A tryptophan, the largest of the amino acids, sits on a strand beside a group of helices and loops in the target, a NOT2/NOT3/NOT5 C-terminal domain-containing protein from Pancrustacea. The binder is a 73-residue miniprotein. All structures and binding effects described here are model predictions, and experiments might show something different.

Target sequence: MFSNQLFRLVVKIELIGEAYCDGDNNGHETLLLVLAHMQQLPHSDTVEFFQRLSPETLFFVFYYMEGTKAQYLAAKALKKQSWRFHTKYMMWFQRHEEPKIINEEFEQGTYIYFDYEKWGQRKKEGFTFEYKYLEDRDLN

Starting binder: SPSEDAESFLRSLASIMANVLTIDGKASLRRLRRQARAVPDPKLRALQLDTWDDFADVVKTAYGIDAGDDDDQ

The tryptophan is target W119. Each variant is compared with the baseline, the best design up to that point. The first baseline is the starting binder, which cannot be placed on the target with confidence.

## Variant 1: positions 59 and 62

With V59→F and A62→V, both in binder helix 3, the variant outperforms the starting design in silico. A defined complex emerges, with F59 against target F49 and V62 against target R52. Both mutations add nonpolar surface, which plausibly suits an aromatic ring and the hydrocarbon stem of an arginine, although their contributions cannot be separated. Both enter the baseline.

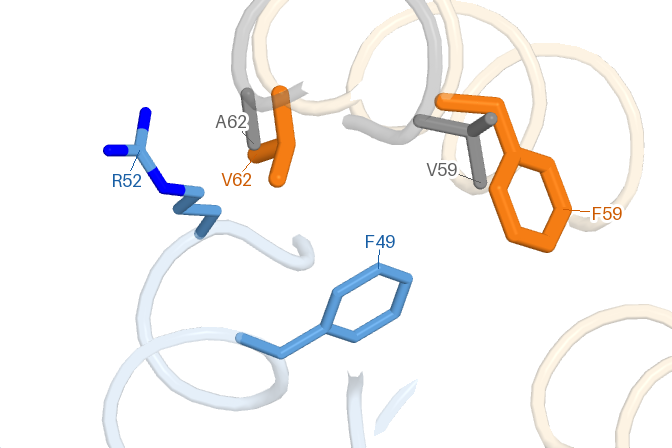
V59→F and A62→V near target F49 and R52, with old side chains in gray, new ones in orange and target residues in blue. Only one of the repeated predictions is pictured each time, with dashes for its possible hydrogen bonds; only those that persist from model to model count as bonds in the text.

## Variant 2: position 6

A6→F, in helix 1, underperforms the baseline by a wide margin in silico. The alanine lies against target F60 and Y64, whereas the variant has no reliable placement. Aromatic neighbors might seem to invite another ring, but this spot probably has room for little more than a methyl group.

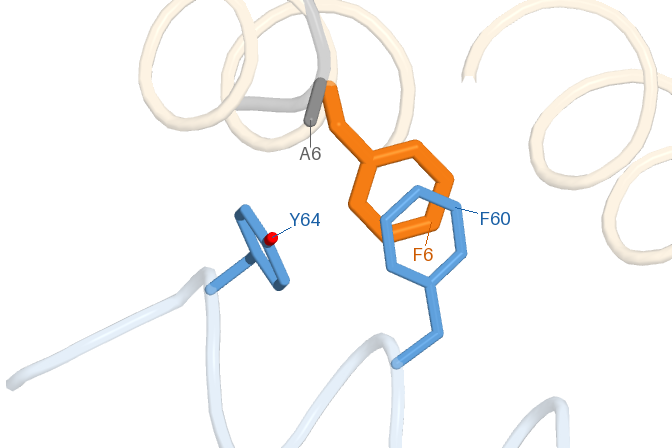
A6→F overlaid on the baseline pose, beside target F60 and Y64.

## Variant 3: position 48

The helix 3 mutation Q48→H also underperforms severely in silico. Glutamine rests on target F60, and with histidine the binding mode becomes uncertain. A rigid ring may be unable to follow the surface as the flexible glutamine does.

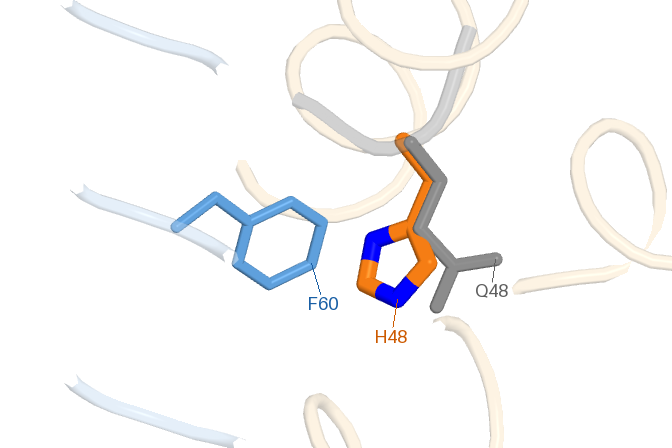
Q48→H overlaid on the baseline pose, next to target F60.

## Variant 4: position 55

F55→Y greatly underperforms in silico. In the baseline, this helix 3 phenylalanine nestles among target F49, L53 and T57. Tyrosine adds only a hydroxyl, yet the complex is no longer well defined. The likely cost is crowding, or burial of a polar group without a hydrogen-bond partner.

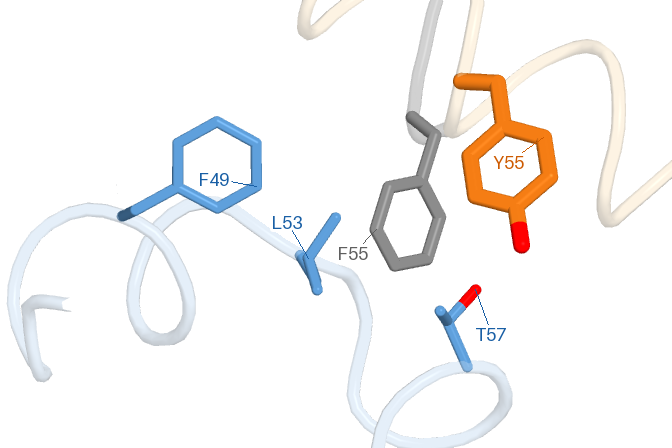
F55→Y overlaid on the baseline pose, among target F49, L53 and T57.

## Variant 5: positions 7 and 17

Together, E7→S and M17→F in helix 1 roughly match the baseline in silico, but the binder adopts a different pose. E7 grazes target Y64, while S7 hydrogen-bonds to target N26. M17 lies on target F49 and F50, while F17 meets target V34, H37 and M38. The new contacts bring no net advantage, and neither mutation is kept.

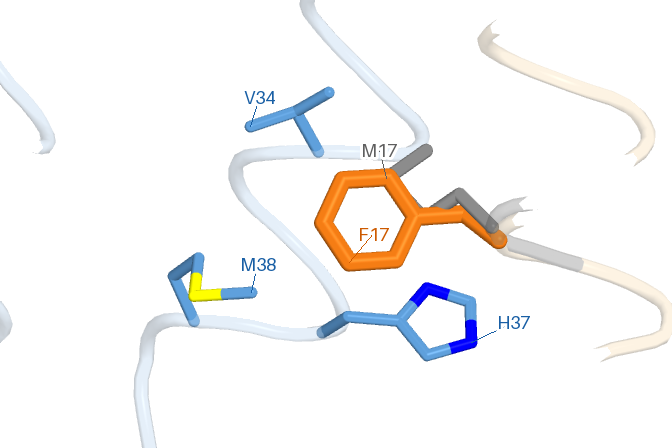
M17→F near target V34, H37 and M38, with the old binder overlaid on the new pose.

## Variant 6: positions 18 and 63

The pairing of A18→I in helix 1 with Y63→L in helix 3 underperforms in silico. Baseline A18 has no consistent contact with the target, Y63 leans on target F49, and the variant cannot be positioned reliably. Losing an aromatic contact is a plausible cause, but the bulkier residue at 18 could also contribute.

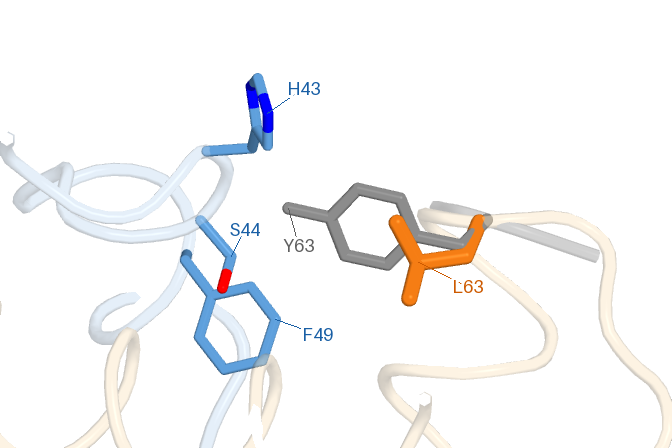
Y63→L overlaid on the baseline pose, with target H43, S44 and F49.

## Variant 7: positions 47 and 61

Carrying L47→I and T61→D in helix 3, this variant far outperforms the baseline in silico. L47 contacts target E56, F60 and W119; I47 keeps the aromatic partners and leaves the glutamate. D61, like the threonine before it, only brushes target R52. Elsewhere, binder L44 gains contact with target F60, binder V62 reaches target H43, and binder D50 no longer lies close to the like-charged target E56.

A small adjustment of the helix may thus improve packing and relieve repulsion, though neither mutation can be credited alone. Both are carried forward.

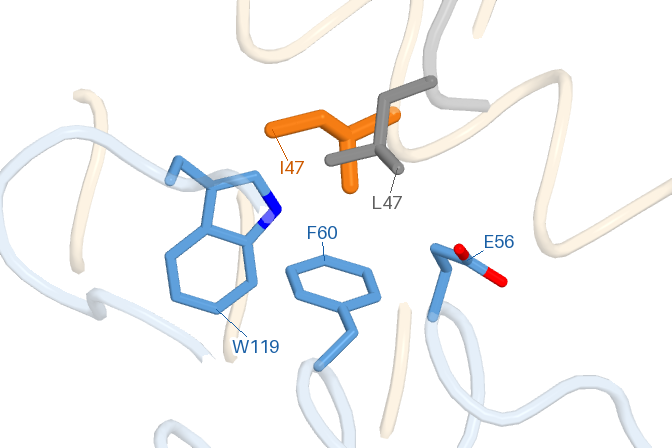
L47→I with target E56, F60 and W119.

## Variant 8: positions 14 and 54

A14→L in helix 1, combined with D54→Y in helix 3, underperforms badly in silico, leaving no clear binding mode. Baseline A14 only skims target M65. D54, however, fits against target L53, S54 and T57, hydrogen-bonding to the backbone of S54 and the side chains of S54 and T57. Tyrosine is unlikely to reproduce that compact network, so it is the stronger suspect.

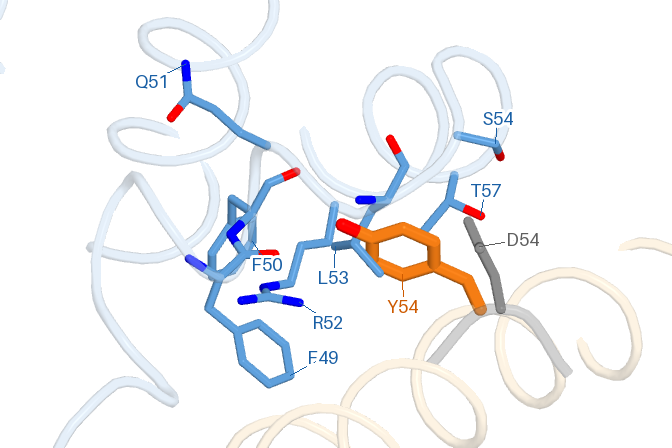
D54→Y overlaid on the baseline pose, with target F49 through S54 and T57.

## Variant 9: positions 20 and 21

Mutating a binder loop with V20→D and L21→P yields a variant that substantially underperforms in silico. V20 lightly touches target L41, and L21 skirts target Q40, L41 and P42. Such marginal contacts do not explain why the variant's placement becomes uncertain. The new charge or proline's restricted backbone may disturb the binder itself.

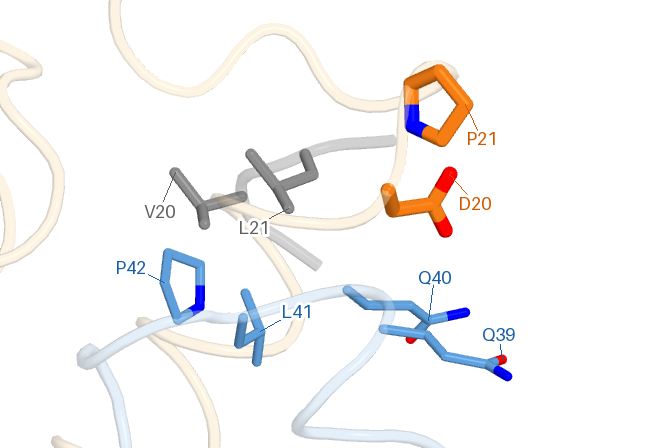
V20→D and L21→P overlaid on the baseline pose, near target Q39, Q40, L41 and P42.

## Variant 10: position 54

On its own, D54→N sharply underperforms in silico. Asparagine retains the hydrogen bonds to target S54 and T57 and still lies against L53, but fits less closely against S54 and T57. The wider interface shifts too: binder L10 gains target Y64 and binder F55 gains target V61, while binder M17, L44 and V62 lose target F50, F60 and H43, respectively.

Keeping the hydrogen-bond partners is therefore not enough. Aspartate's charge may strengthen these bonds and help hold the helix in register.

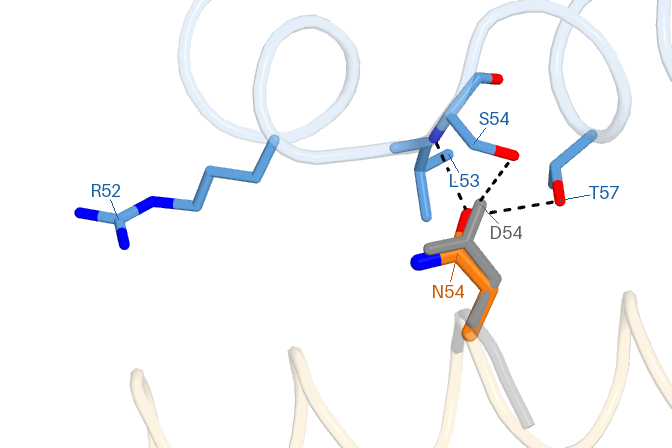
D54→N with target R52, L53, S54 and T57.

## Variant 11: position 55

F55→Y, now made in the baseline from variant 7, again underperforms by a large margin in silico. The phenylalanine still sits among target F49, L53 and T57, and tyrosine again leaves the pose unresolved. The same result in both backgrounds supports the inference that this pocket disfavors the hydroxyl.

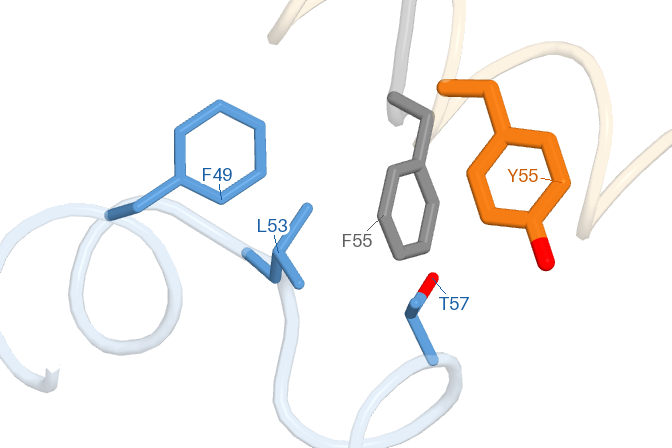
F55→Y overlaid on the current baseline pose, beside target F49, L53 and T57.

## Variant 12: positions 54 and 59

With D54→G and F59→W, the design heavily underperforms in silico and has no dependable placement. Glycine removes the side chain that bonds to target S54 and T57, and it tends to destabilize helices. Tryptophan enlarges the ring that rests on target F49. The change at 54 could suffice, so the effect of W59 remains unknown.

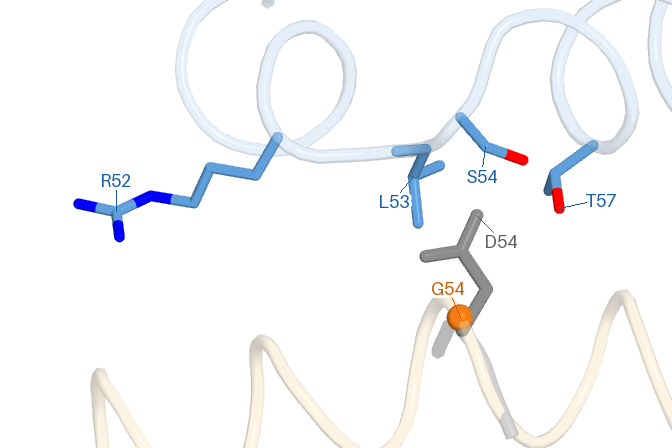
D54→G overlaid on the baseline pose, with target R52, L53, S54 and T57.

## Variant 13: positions 54 and 63

D54→Y together with Y63→E markedly underperforms in silico. The aspartate that bonds to target S54 and T57 is again replaced, while a charged group takes over from the ring lying against target P42 and F49. Either mismatch could explain why no convincing complex forms in the prediction.

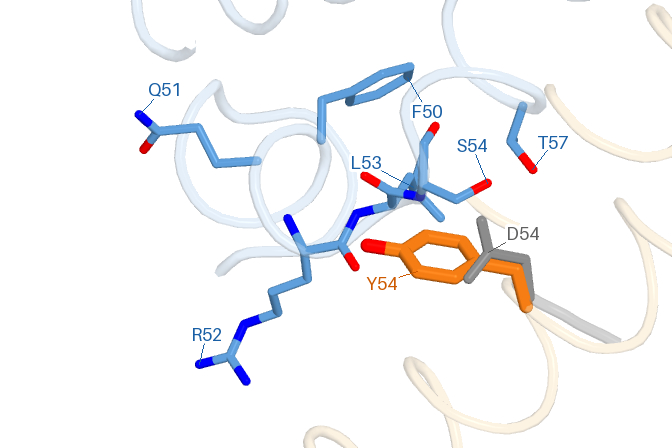
D54→Y overlaid on the baseline pose, with target F50 through S54 and T57.

## Variant 14: positions 17 and 47

Combining M17→K with the reversion I47→L produces a variant that strongly underperforms in silico, its pose now uncertain. Baseline M17 contacts target F49 and F50, and I47 contacts target F60 and W119. Leucine at 47 is compatible with a defined complex in an earlier baseline, so suspicion falls more on lysine, which brings a charge to a nonpolar patch.

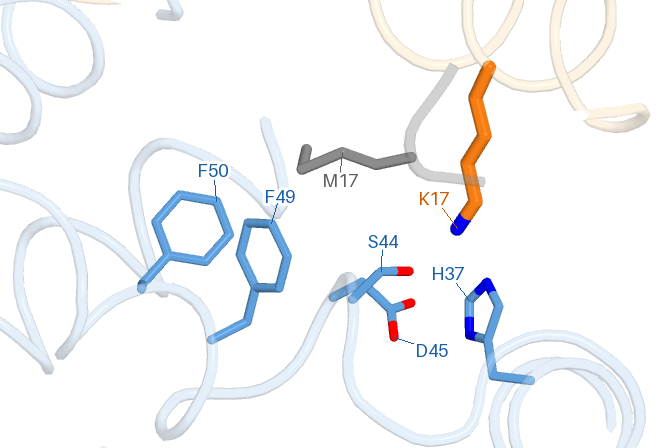
M17→K overlaid on the baseline pose, with target H37, S44, D45, F49 and F50.

## Variant 15: positions 9 and 10

The helix 1 pair F9→Y and L10→I underperforms considerably in silico. F9 rests on target F60, and L10 fits among target F60, V61 and M65; the variant cannot be placed with confidence. Both mutations look conservative, but an added hydroxyl or a branch nearer the backbone may spoil a close fit.

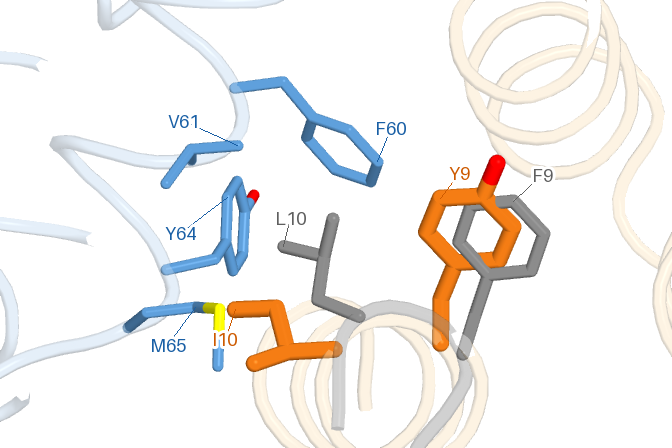
F9→Y and L10→I overlaid on the baseline pose, near target F60, V61, Y64 and M65.

## Variant 16: position 14

A14→M outperforms the baseline by a wide margin in silico. Where alanine just reaches target M65, methionine extends to target F50 and A70. Binder R11 also settles against target M65, while binder V62 loses target H43.

The long, flexible side chain appears to fill nonpolar space that alanine leaves empty. This is consistent with variant 8, where any effect of leucine is confounded by D54→Y. M14 joins the baseline.

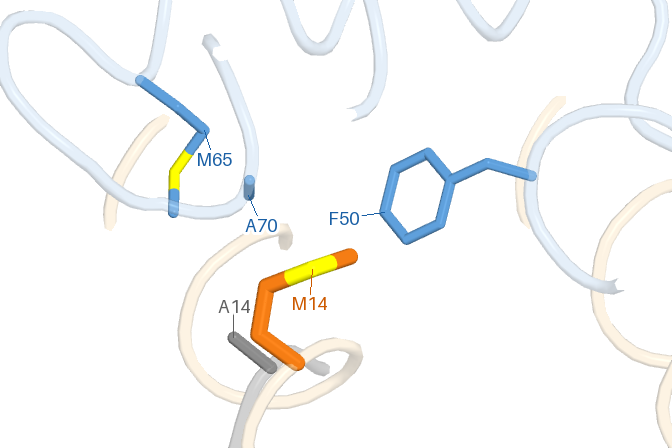
A14→M with target F50, M65 and A70.

## Variant 17: positions 43 and 62

K43→R and V62→N, both in helix 3, together underperform drastically in silico and leave the binding mode unclear. K43 makes only glancing contact with target E117, K118 and W119, whereas V62 lies against target R52. Asparagine gives up nonpolar surface and is a poor helix former, but the larger arginine may share responsibility.

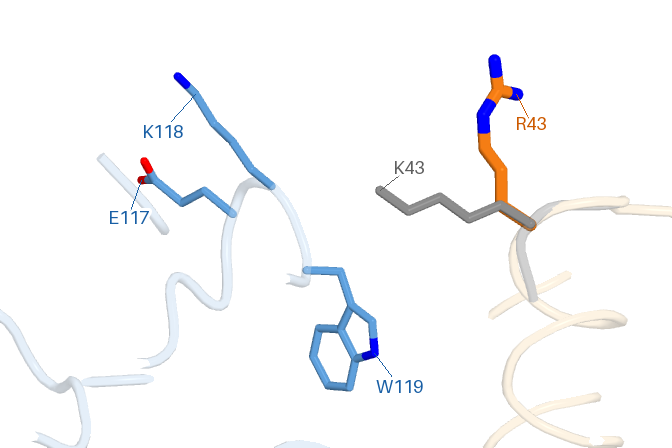
K43→R overlaid on the baseline pose, near target E117, K118 and W119.

## Variant 18: positions 48 and 63

The variant bearing Q48→E and Y63→F greatly underperforms in silico, with no reliable pose. Q48 lies on target F60, where a negative charge may be costly to shield from water. Y63 lies on target F49, and phenylalanine keeps its ring but drops the hydroxyl. Glutamate is the likelier cause, although the pair does not establish this.

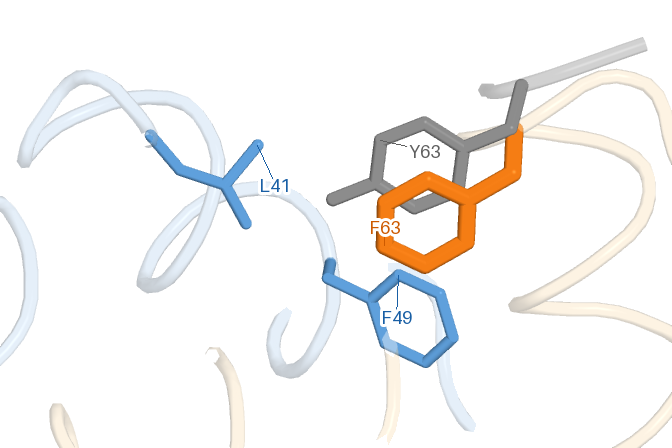
Y63→F overlaid on the baseline pose, with target L41 and F49.

## Variant 19: positions 10 and 58

L10→F with V58→Q underperforms severely in silico, and the complex loses definition. Phenylalanine may be the wrong shape for the space that L10 fills among target F60, V61 and M65. In helix 3, glutamine puts a longer, polar side chain where V58 meets target F49 and R52. Either could disrupt the fit.

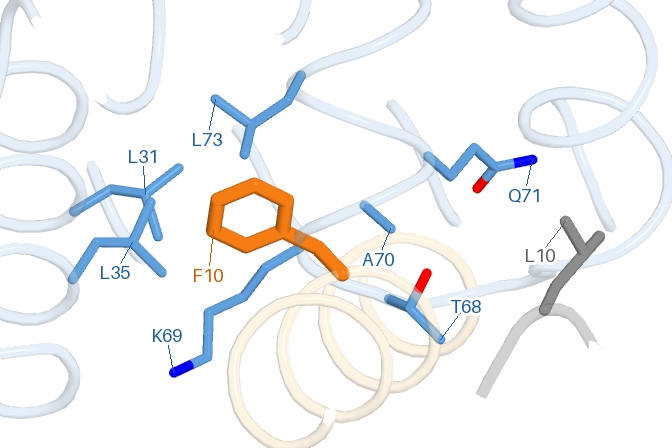
L10→F overlaid on the baseline pose, with target L31, L35, T68, K69, A70, Q71 and L73.

## The resulting design

The best design overall is variant 16, which carries A14→M, L47→I, V59→F, T61→D and A62→V. It far outperforms the starting binder in silico, and its interface is predicted with confidence.

Final binder: SPSEDAESFLRSLMSIMANVLTIDGKASLRRLRRQARAVPDPKLRAIQLDTWDDFADVFKDVYGIDAGDDDDQ

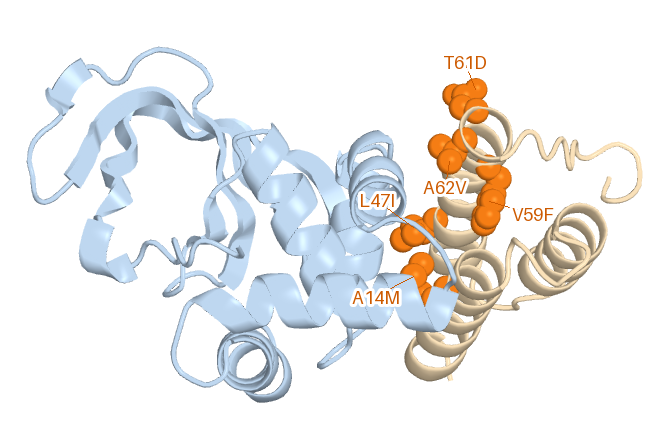
The final complex, with the target in pale blue, the binder in pale orange and side chains that differ from the start as orange spheres.

## What this target favors

The predictions favor two binder helices covering a largely nonpolar surface. Around target F60, binder A6, F9, L10, L44, I47, Q48 and T51 form a close-fitting cluster, with I47 also reaching target W119. Position 6 favors a small residue, and position 48 favors glutamine over histidine.

Around target F49 and F50, the preferred side chains are hydrophobic or aromatic: methionines at binder 14 and 17, phenylalanines at 55 and 59, and tyrosine at 63. Valines at 58 and 62 lie against target R52. The clearest isolated gain comes from extending position 14 toward target F50 and A70. The polar anchor is binder D54, which hydrogen-bonds to target S54 and T57 and for which even asparagine is a poor substitute.

The predictions argue against bulk at 6, a hydroxyl at 55 and any of the tested replacements at 54. More tentatively, since the evidence comes from paired mutations, they disfavor reshaping L10, altering the loop at 20 and 21, and placing charged or more polar side chains at 17, 48, 58, 62 and 63.